# Side-chain preferences of a nanobody designed against a DUF4864 protein

The target is a DUF4864 domain-containing protein from Cyanobacteriota. The site considered here spans helices, strands and neighbouring loops, and mixes hydrophobic with polar side chains.

Target sequence: MEINDSDTIAIRAVIESQLAAFQKDDAQTAFTFASPGIQAQFPTPESFMRMVMLNYPAVYRPRSVVFEKITTIQDNITQPVLLLSPHGVPLRALYFMEQQLDDIWRINGCILVSVEAEII

The binder is a 121-residue nanobody, numbered sequentially along its chain rather than by an antibody convention.

Starting sequence: EVQLLESGGGLVQPGGSLRLSCAASGFTFGEYLMYWVRQAPGKGPEWVSTIIAFSNRGYYADSVKGRFTISRDNSKNTLYLQMNSLRAEDTAVYYCAKPTEDEGDGLILYRGQGTLVTVSS

Backbone model:
Amino acid sequence: MEINDSDTIAIRAVIESQLAAFQKDDAQTAFTFASPGIQAQFPTPESFMRMVMLNYPAVYRPRSVVFEKITTIQDNITQPVLLLSPHGVPLRALYFMEQQLDDIWRINGCILVSVEAEII
Amino acid sequence: EVQLLESGGGLVQPGGSLRLSCAASGFTFGEYLMYWVRQAPGKGPEWVSTIIAFSNRGYYADSVKGRFTISRDNSKNTLYLQMNSLRAEDTAVYYCAKPTEDEGDGLILYRGQGTLVTVSS
């Protein structure tokens, strides 16, 4: 799997756009950046955003965002992003990315891990 | 109010299998990511697996991928961990866990009492 500079820019833009949509509480826009597989699991954009609010508070309202080097985890193209939670705790979000047939990138999953943990 | 009750642990030989269950109550189970975390004697907590809300799509630590399978049955409010090809280093207390709603970071997890898995000949 090869990731060029154009892919890196596109992946970052997708994640930044979704984060911006969460900041505006714009569920419809945030939902458009999720992959078709994720979208199929939620009946409405509002149900997707509720899932984010309940499970990913550091993604919903980060105090800071730092993109790290793209990697591969379990054969998924993965964009790690270092987040500072609303309470100032560093967390790492692992965004699993999926490129569509038209070369557009979408978010196909996300997990939060501790920066201090060696989980990967 | 919130309750997570793990079960299915026990003593098993290397190469064996166990299936852990976690009965959940007191919250809308299907809306939450769920985690399996383990803690070996004398060590800190180690993430094992995560399952996303409203599906059986799971993610795994490198140490267990290919051997463990996380799943959920939202109609029964139950989380599962199928553990195959068990090794001595899998010996730990296994906890199911959910994110807390009130904490403001996703690392503080509400967890149950745990179930002990011992892999020994």
């Amino acid at each position: 799997m090869e990731i060029n500079d154009s892919d890196t820019i596109a992946i970052r833009a997708v994640i930044e756009s979704q984060l911006a949509a969460f900041q505006k509480d714009d569920a419809q826009t945030a939902f458009t950046f999720a992959s078709p597989g994720i979208q199929a699991q939620f009946p409405t954009p509002e149900s997707f955003m509720r899932m984010v609010m309940l499970n990913y508070p550091a993604v919903y309202r980060p105090r800071s965002v730092v993109f790290e080097k793209i990697t591969t985890i379990q054969d998924n193209i993965t964009q790690p992003v270092l987040l500072l939670s609303p309470h100032g705790v560093p967390l790492r979000a692992l965004y699993f990315m999926e490129q569509q047939l038209d070369d557009i990138w979408r978010i196909n999953g996300c997990i939060l891990v501790s920066v201090e943990a060696e989980i990967i | 109010e919130v309750q997570l009750l793990e079960s299915g642990g026990g003593l098993v030989q290397p190469g064996g299998s166990l299936r852990l269950s976690c009965a959940a109550s007191g919250f809308t189970f299907g809306e939450y990511l769920m985690y399996w975390v383990r803690q070996a004697p004398g060590k800190g907590p180690e993430w094992v697996s995560t399952i996303i809300a409203f599906s059986n799509r799971g993610y795994y630590a490198d140490s267990v991928k290919g051997r463990f399978t996380i799943s959920r049955d939202n109609s029964k409010n139950t989380l599962y961990l199928q553990m195959n090809s068990l090794r001595a280093e899998d010996t730990a207390v296994y906890y199911c866990a959910k994110p807390t709603e009130d904490e403001g970071d996703g690392l503080i997890l509400y967890r149950g009492q745990g179930t002990l898995v011992t892999v020994s000949s």

All structures and effects on binding are computed, and none has been tested experimentally. Each variant is made from, and compared with, the best design so far, called the working design.

## The CDR2 and CDR3 loops

D105->A removes a negative charge from CDR3 of the starting binder, which cannot be placed reliably on the target. Predicted affinity is about the same, and the mutation is not kept. A105 only grazes target V89, probably too lightly to matter.

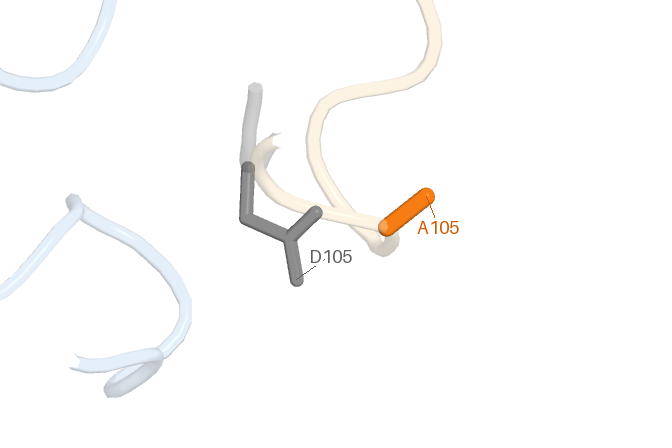
D105->A, with the old binder laid onto the new pose, the old side chain gray and the new orange; target residues, blue in other close-ups, are too distant to draw. The close-ups each come from a single predicted structure, whose polar contacts are dashed; only those that persist from model to model count as bonds in the text.

S55->N in CDR2 and G104->Y in CDR3 enlarge two residues whose starting contacts are likewise unknown. The model estimates a large gain in binding, and this variant becomes the working design. Neither new residue touches the target steadily, so their contacts do not explain the gain, and neither can be credited alone.

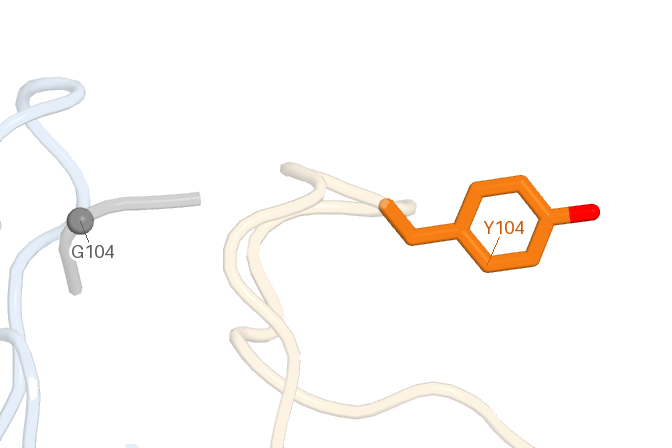
G104->Y, with the old binder laid onto the new pose and no target residue near enough to draw.

Y59->I replaces a CDR2 tyrosine that rests against target F96 and I111. With isoleucine in place, predicted affinity falls sharply, and Y59 stays. The binder loses its defined placement, suggesting that these hydrophobic strand residues suit a broad ring better than a short, branched chain.

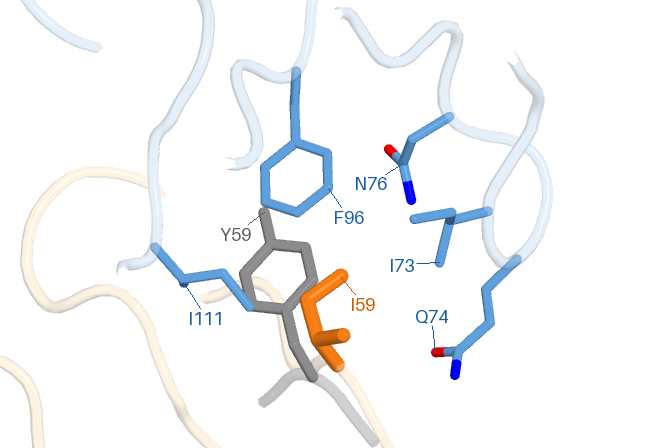
Y59->I with target I73, Q74, N76, F96 and I111.

E101->V replaces a CDR3 glutamate that just reaches target H87. Introducing it lowers predicted affinity, so E101 is retained. Valine makes no lasting contact, and binder E103 loses its packing against target V89. The glutamate may help position the surrounding loop.

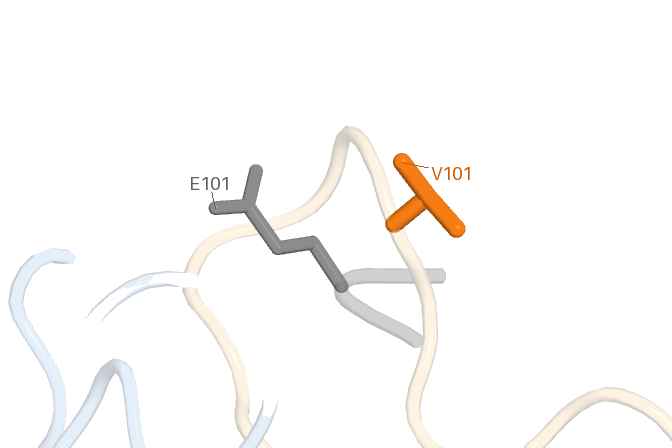
E101->V, with the old binder laid onto the new pose and no target residue near enough to draw.

## CDR1 and its neighbouring loops

L33->I is paired with I52->V. Binder L33 lies against target N55 and Y56 and makes a backbone hydrogen bond to that asparagine, while binder I52 brushes target Y56, C110 and I111. Set against the working design, this variant is a weaker predicted binder and is dropped. I33 preserves the leucine's contacts, but V52 grazes only target I111, and binder E103 no longer packs against target V89. Either mutation could be responsible.

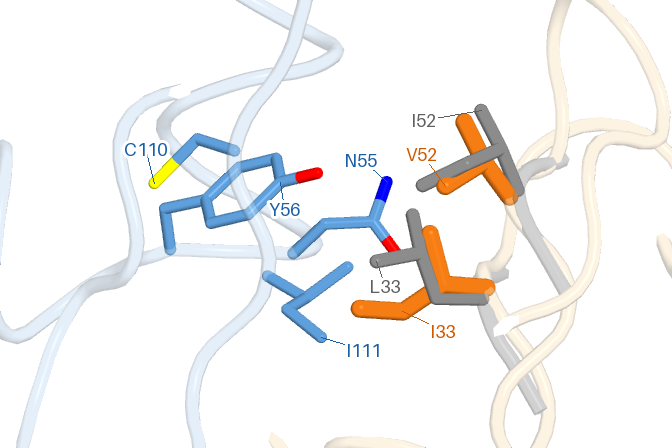
L33->I and I52->V with target N55, Y56, C110 and I111.

Y32->L and G106->Y alter a tyrosine packed against target L54 and a glycine at the edge of target V89. Given both, the model expects greatly diminished binding, and neither is kept. No reliable placement remains, perhaps because a ring is lost in CDR1 or because the new one crowds CDR3.

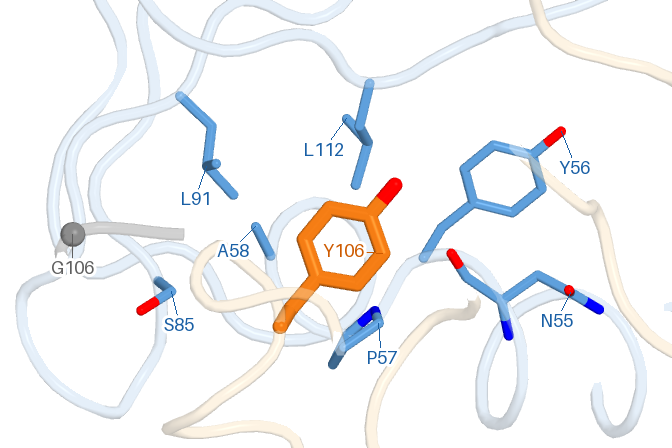
G106->Y, laid onto the earlier design's pose, with target residues including Y56, P57, L91 and L112.

E31->W replaces a CDR1 glutamate that forms a salt bridge with target R50, contacts target L54 and makes a backbone hydrogen bond to target N55. The prediction is a steep decline in affinity, so E31 stays. Tryptophan packs against R50 and L54 and keeps the backbone bond, but the salt bridge disappears, as does CDR3 packing against target H87, V89 and L112. Added bulk apparently cannot replace charge pairing here.

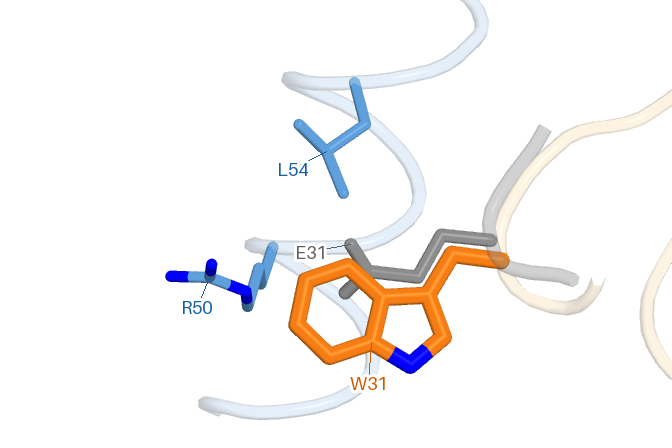
E31->W with target R50 and L54.

E103->W changes the CDR3 glutamate lying against target H87 and V89. The model estimates essentially unchanged binding, and the working design stands. W103 packs against target P57 instead, while binder I108 loses its packing with target L112. The gained and lost contacts may roughly cancel.

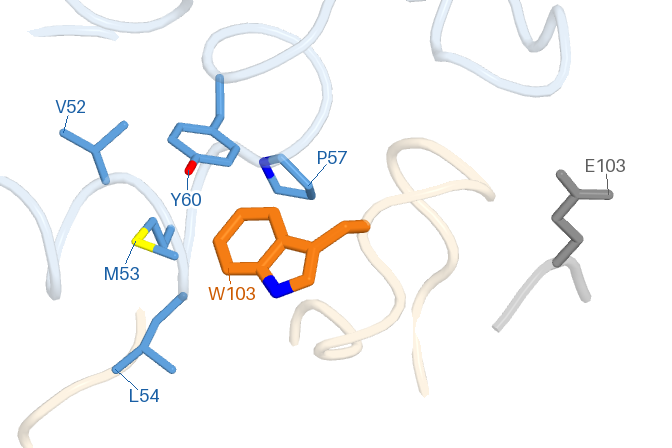
E103->W, with the old binder laid onto the new pose, beside target V52, M53, L54, P57 and Y60.

L33->Y and Y59->N change the leucine beside target N55 and Y56 and the tyrosine on target F96 and I111. With both in the binder, predicted affinity drops steeply, and the pair is discarded. The complex becomes poorly defined. Losing the ring at 59 could be enough, as Y59->I suggests, although crowding at 33 may contribute.

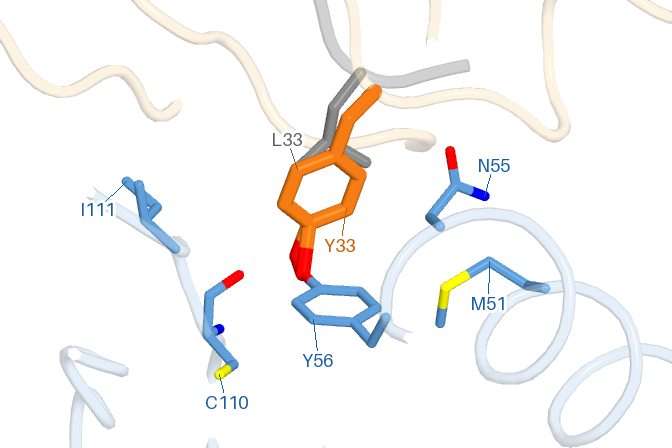
L33->Y with target M51, N55, Y56, C110 and I111.

## CDR2 and CDR3 against the helices and strands

F54->A and Y59->H alter two CDR2 aromatics. Binder F54 sits against target I38, Q41, F42 and M51, and Y59 against target F96 and I111. Introducing the pair greatly lowers predicted affinity, and neither is adopted. The binder again lacks a reliable placement. Alanine removes hydrophobic surface and histidine offers a smaller, more polar ring, so both are plausible causes.

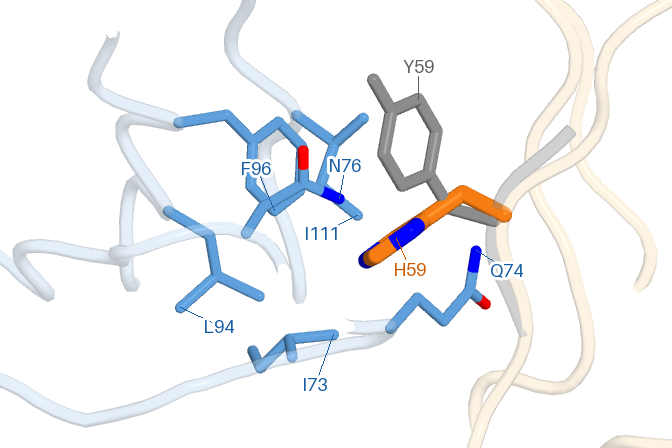
Y59->H, laid onto the earlier design's pose, with target residues including Q74, L94, F96 and I111.

F54->Y adds a hydroxyl to the ring on that same helical patch, while I108->T shortens a CDR3 residue touching target V89, L91 and L112. This variant is a stronger predicted binder than the working design and replaces it. Y54 keeps the phenylalanine's partners, T108 retains V89 and L91, and binder K65 loses its packing against target Q74. Added polarity may suit partly exposed positions, but the contacts neither explain the gain nor assign it to one mutation.

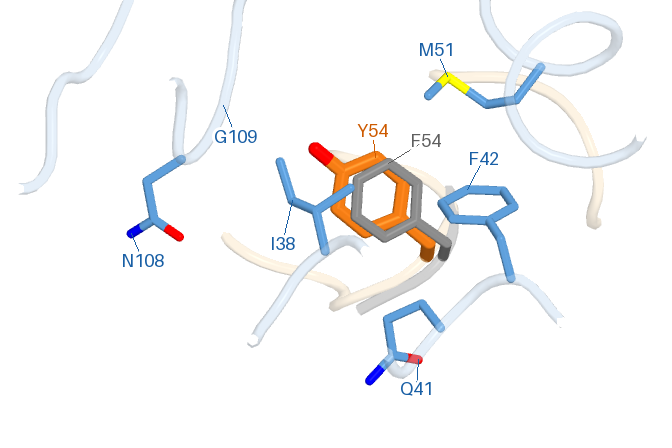
F54->Y with target I38, Q41, F42, M51, N108 and G109.

E103->L replaces a glutamate that now rests against target H87 alone. Given this mutation, the model expects about the same binding, so E103 remains. Leucine moves to target P57, and binder E101 gains contact with target L54. As with tryptophan, exchanging H87 for a hydrophobic contact at P57 seems to bring no net benefit.

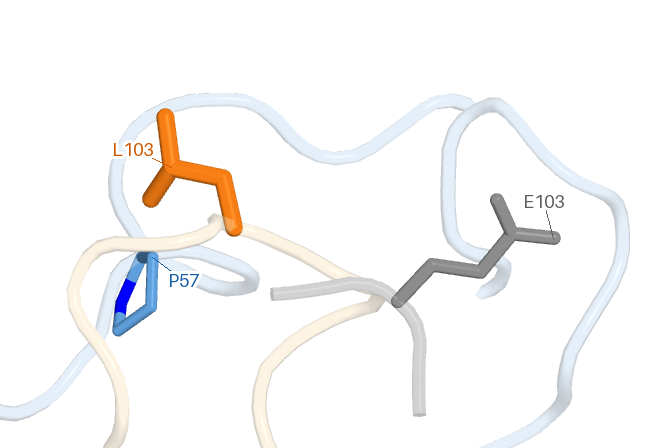
E103->L, with the old binder laid onto the new pose, beside target P57.

## The surface shared by CDR1 and CDR2

L33->N puts an amide in place of the leucine that packs against target N55 and Y56. Predicted affinity improves, and the mutation joins the working design. N33 keeps the backbone bond and packing with target N55 and now hydrogen-bonds to Y56. Elsewhere, binder I52 packs against target I111, and binder K65 reaches target Q74 and the backbone of I120, although binder G58 loses its backbone bond to Q74. Asparagine probably suits this position by supplying a polar partner at roughly leucine's size.

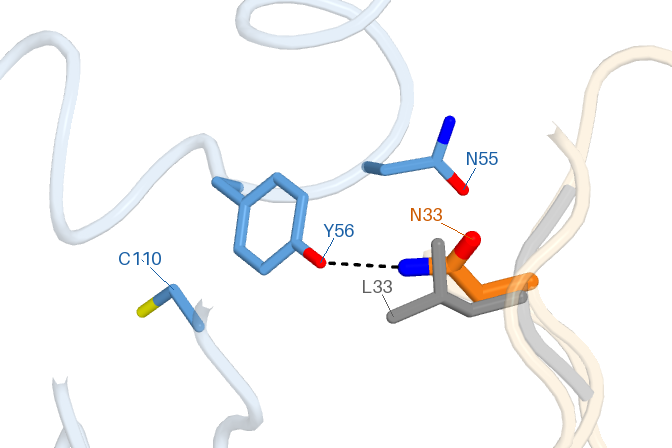
L33->N with target N55, Y56 and C110.

Y54->F removes the hydroxyl from the ring on target I38, Q41, F42 and M51, and E103->D shortens the acid now touching target H87 and V89. The model estimates diminished binding, and the pair is set aside. Both residues keep their partners, but binder D62 loses a backbone hydrogen bond with target E118. The result fits a preference for tyrosine at 54, though the shorter acid could equally be responsible.

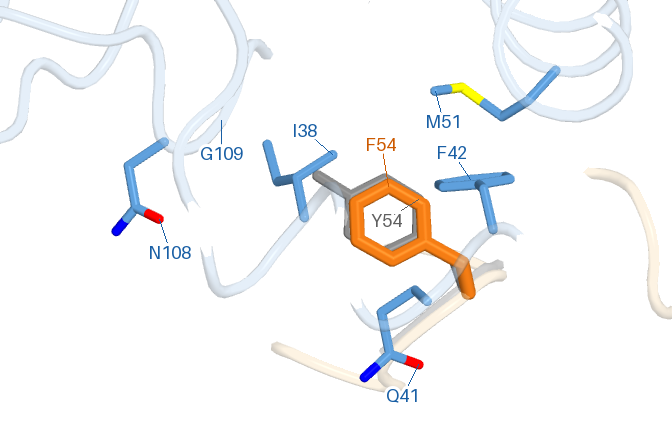
Y54->F with target I38, Q41, F42, M51, N108 and G109.

Y54->L, made alone, exchanges the ring on that patch for an aliphatic chain. With leucine there, predicted affinity falls sharply, and Y54 is retained. The leucine still touches target I38, Q41 and F42 but misses M51. Binder T108 also loses target V89, while binder G58 regains its bond to target Q74. A ring seems necessary to span the whole patch.

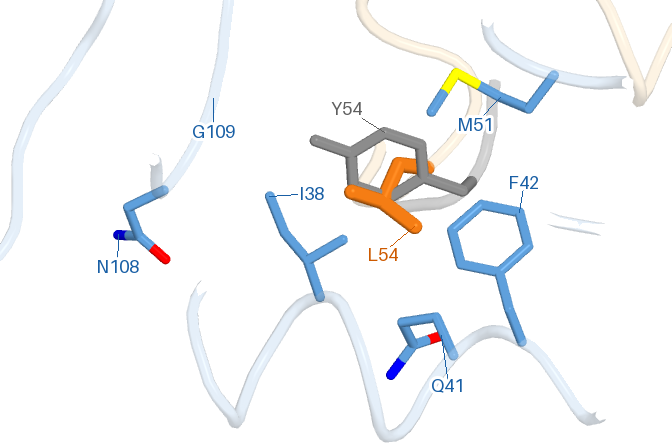
Y54->L with target I38, Q41, F42, M51, N108 and G109.

E31->Q neutralizes the salt-bridge partner of target R50, and Y59->M replaces the ring on target F96 and I111. Introducing both greatly lowers predicted affinity, so neither is kept. Q31 holds target L54 and N55 without the salt bridge, and M59 reaches only F96. The binder shifts: its Y35 and T50 gain contacts with target L112 and I111, while its W47, I52 and D62 lose contacts with target I119, I111 and E118, respectively. The earlier single mutations at 31 and 59 suggest that both changes are costly.

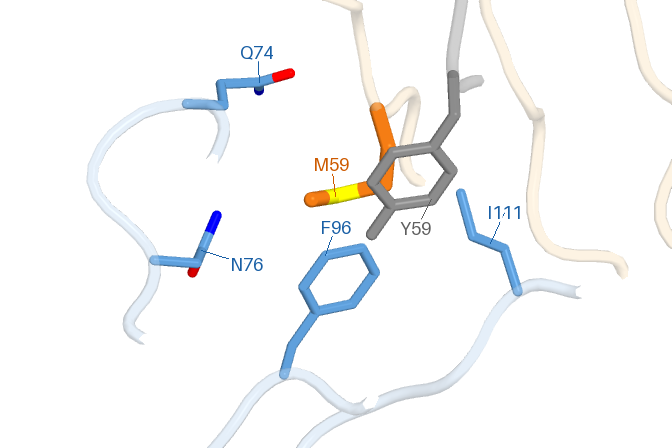
Y59->M with target Q74, N76, F96 and I111.

N33->R and I52->L change the asparagine bonded to target N55 and Y56 and the isoleucine against target I111. Compared with the working design, this variant is a far weaker predicted binder and is rejected. It has no dependable placement. Arginine may be too large here, as tyrosine may have been, but neither was tested alone.

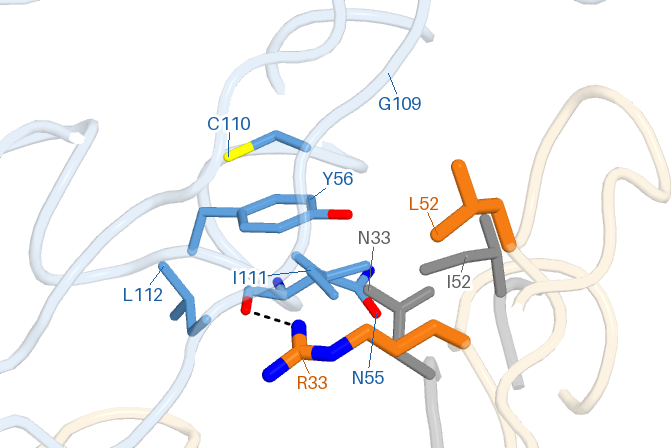
N33->R and I52->L with target N55, Y56, G109, C110, I111 and L112.

Y32->Q replaces the CDR1 ring resting on target L54. Given this mutation, the model expects diminished binding, and Y32 stays. Glutamine still touches L54, but binder K65 loses its bond to the target I120 backbone, and binder E103 its packing against target H87. The ring may cover the leucine better and steady the binder's orientation.

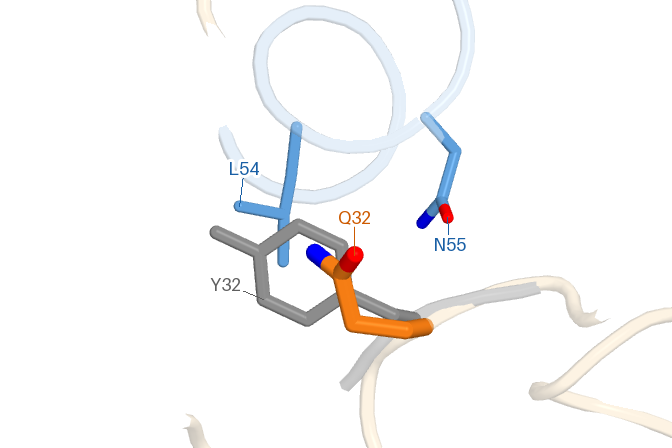
Y32->Q with target L54 and N55.

## The whole interface

The best design overall carries L33->N, F54->Y, S55->N, G104->Y and I108->T. It is predicted to bind far better than the starting nanobody, and its interface is modelled with confidence.

Final sequence: EVQLLESGGGLVQPGGSLRLSCAASGFTFGEYNMYWVRQAPGKGPEWVSTIIAYNNRGYYADSVKGRFTISRDNSKNTLYLQMNSLRAEDTAVYYCAKPTEDEYDGLTLYRGQGTLVTVSS

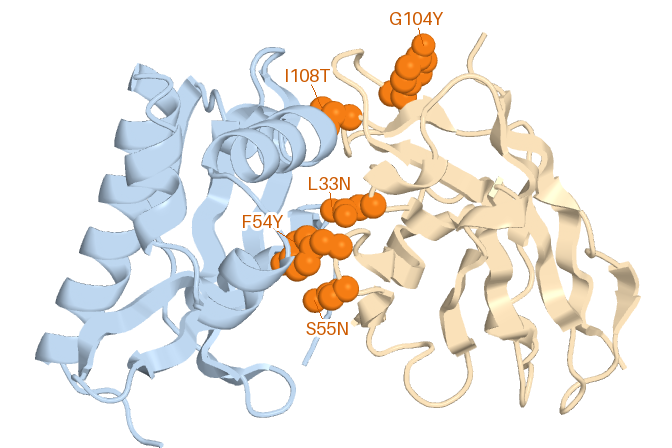
The final complex, with the target pale blue, the binder pale orange and side chains that differ from the start as orange spheres.

The predictions favor an aromatic ring at binder position 54, spanning target I38, Q41, F42 and M51, and tyrosine at 59, covering target F96 and I111. In CDR1 they favor glutamate at 31 to pair with target R50, tyrosine at 32 against target L54, and a compact amide at 33 to hydrogen-bond with target Y56. Binder framework residues W47, D62 and K65 extend the interface to the target's C-terminal loop, although none was mutated.

In CDR3, glutamate is preferred to valine at 101, whereas 103 accepts leucine or tryptophan without predicted gain. Binder N55, Y104 and T108 are worth retaining, though their individual contributions are unresolved. The predictions argue against removing the rings at 32, 54 or 59, giving up the charge at 31 and, less certainly, placing bulky side chains at 33 or 106.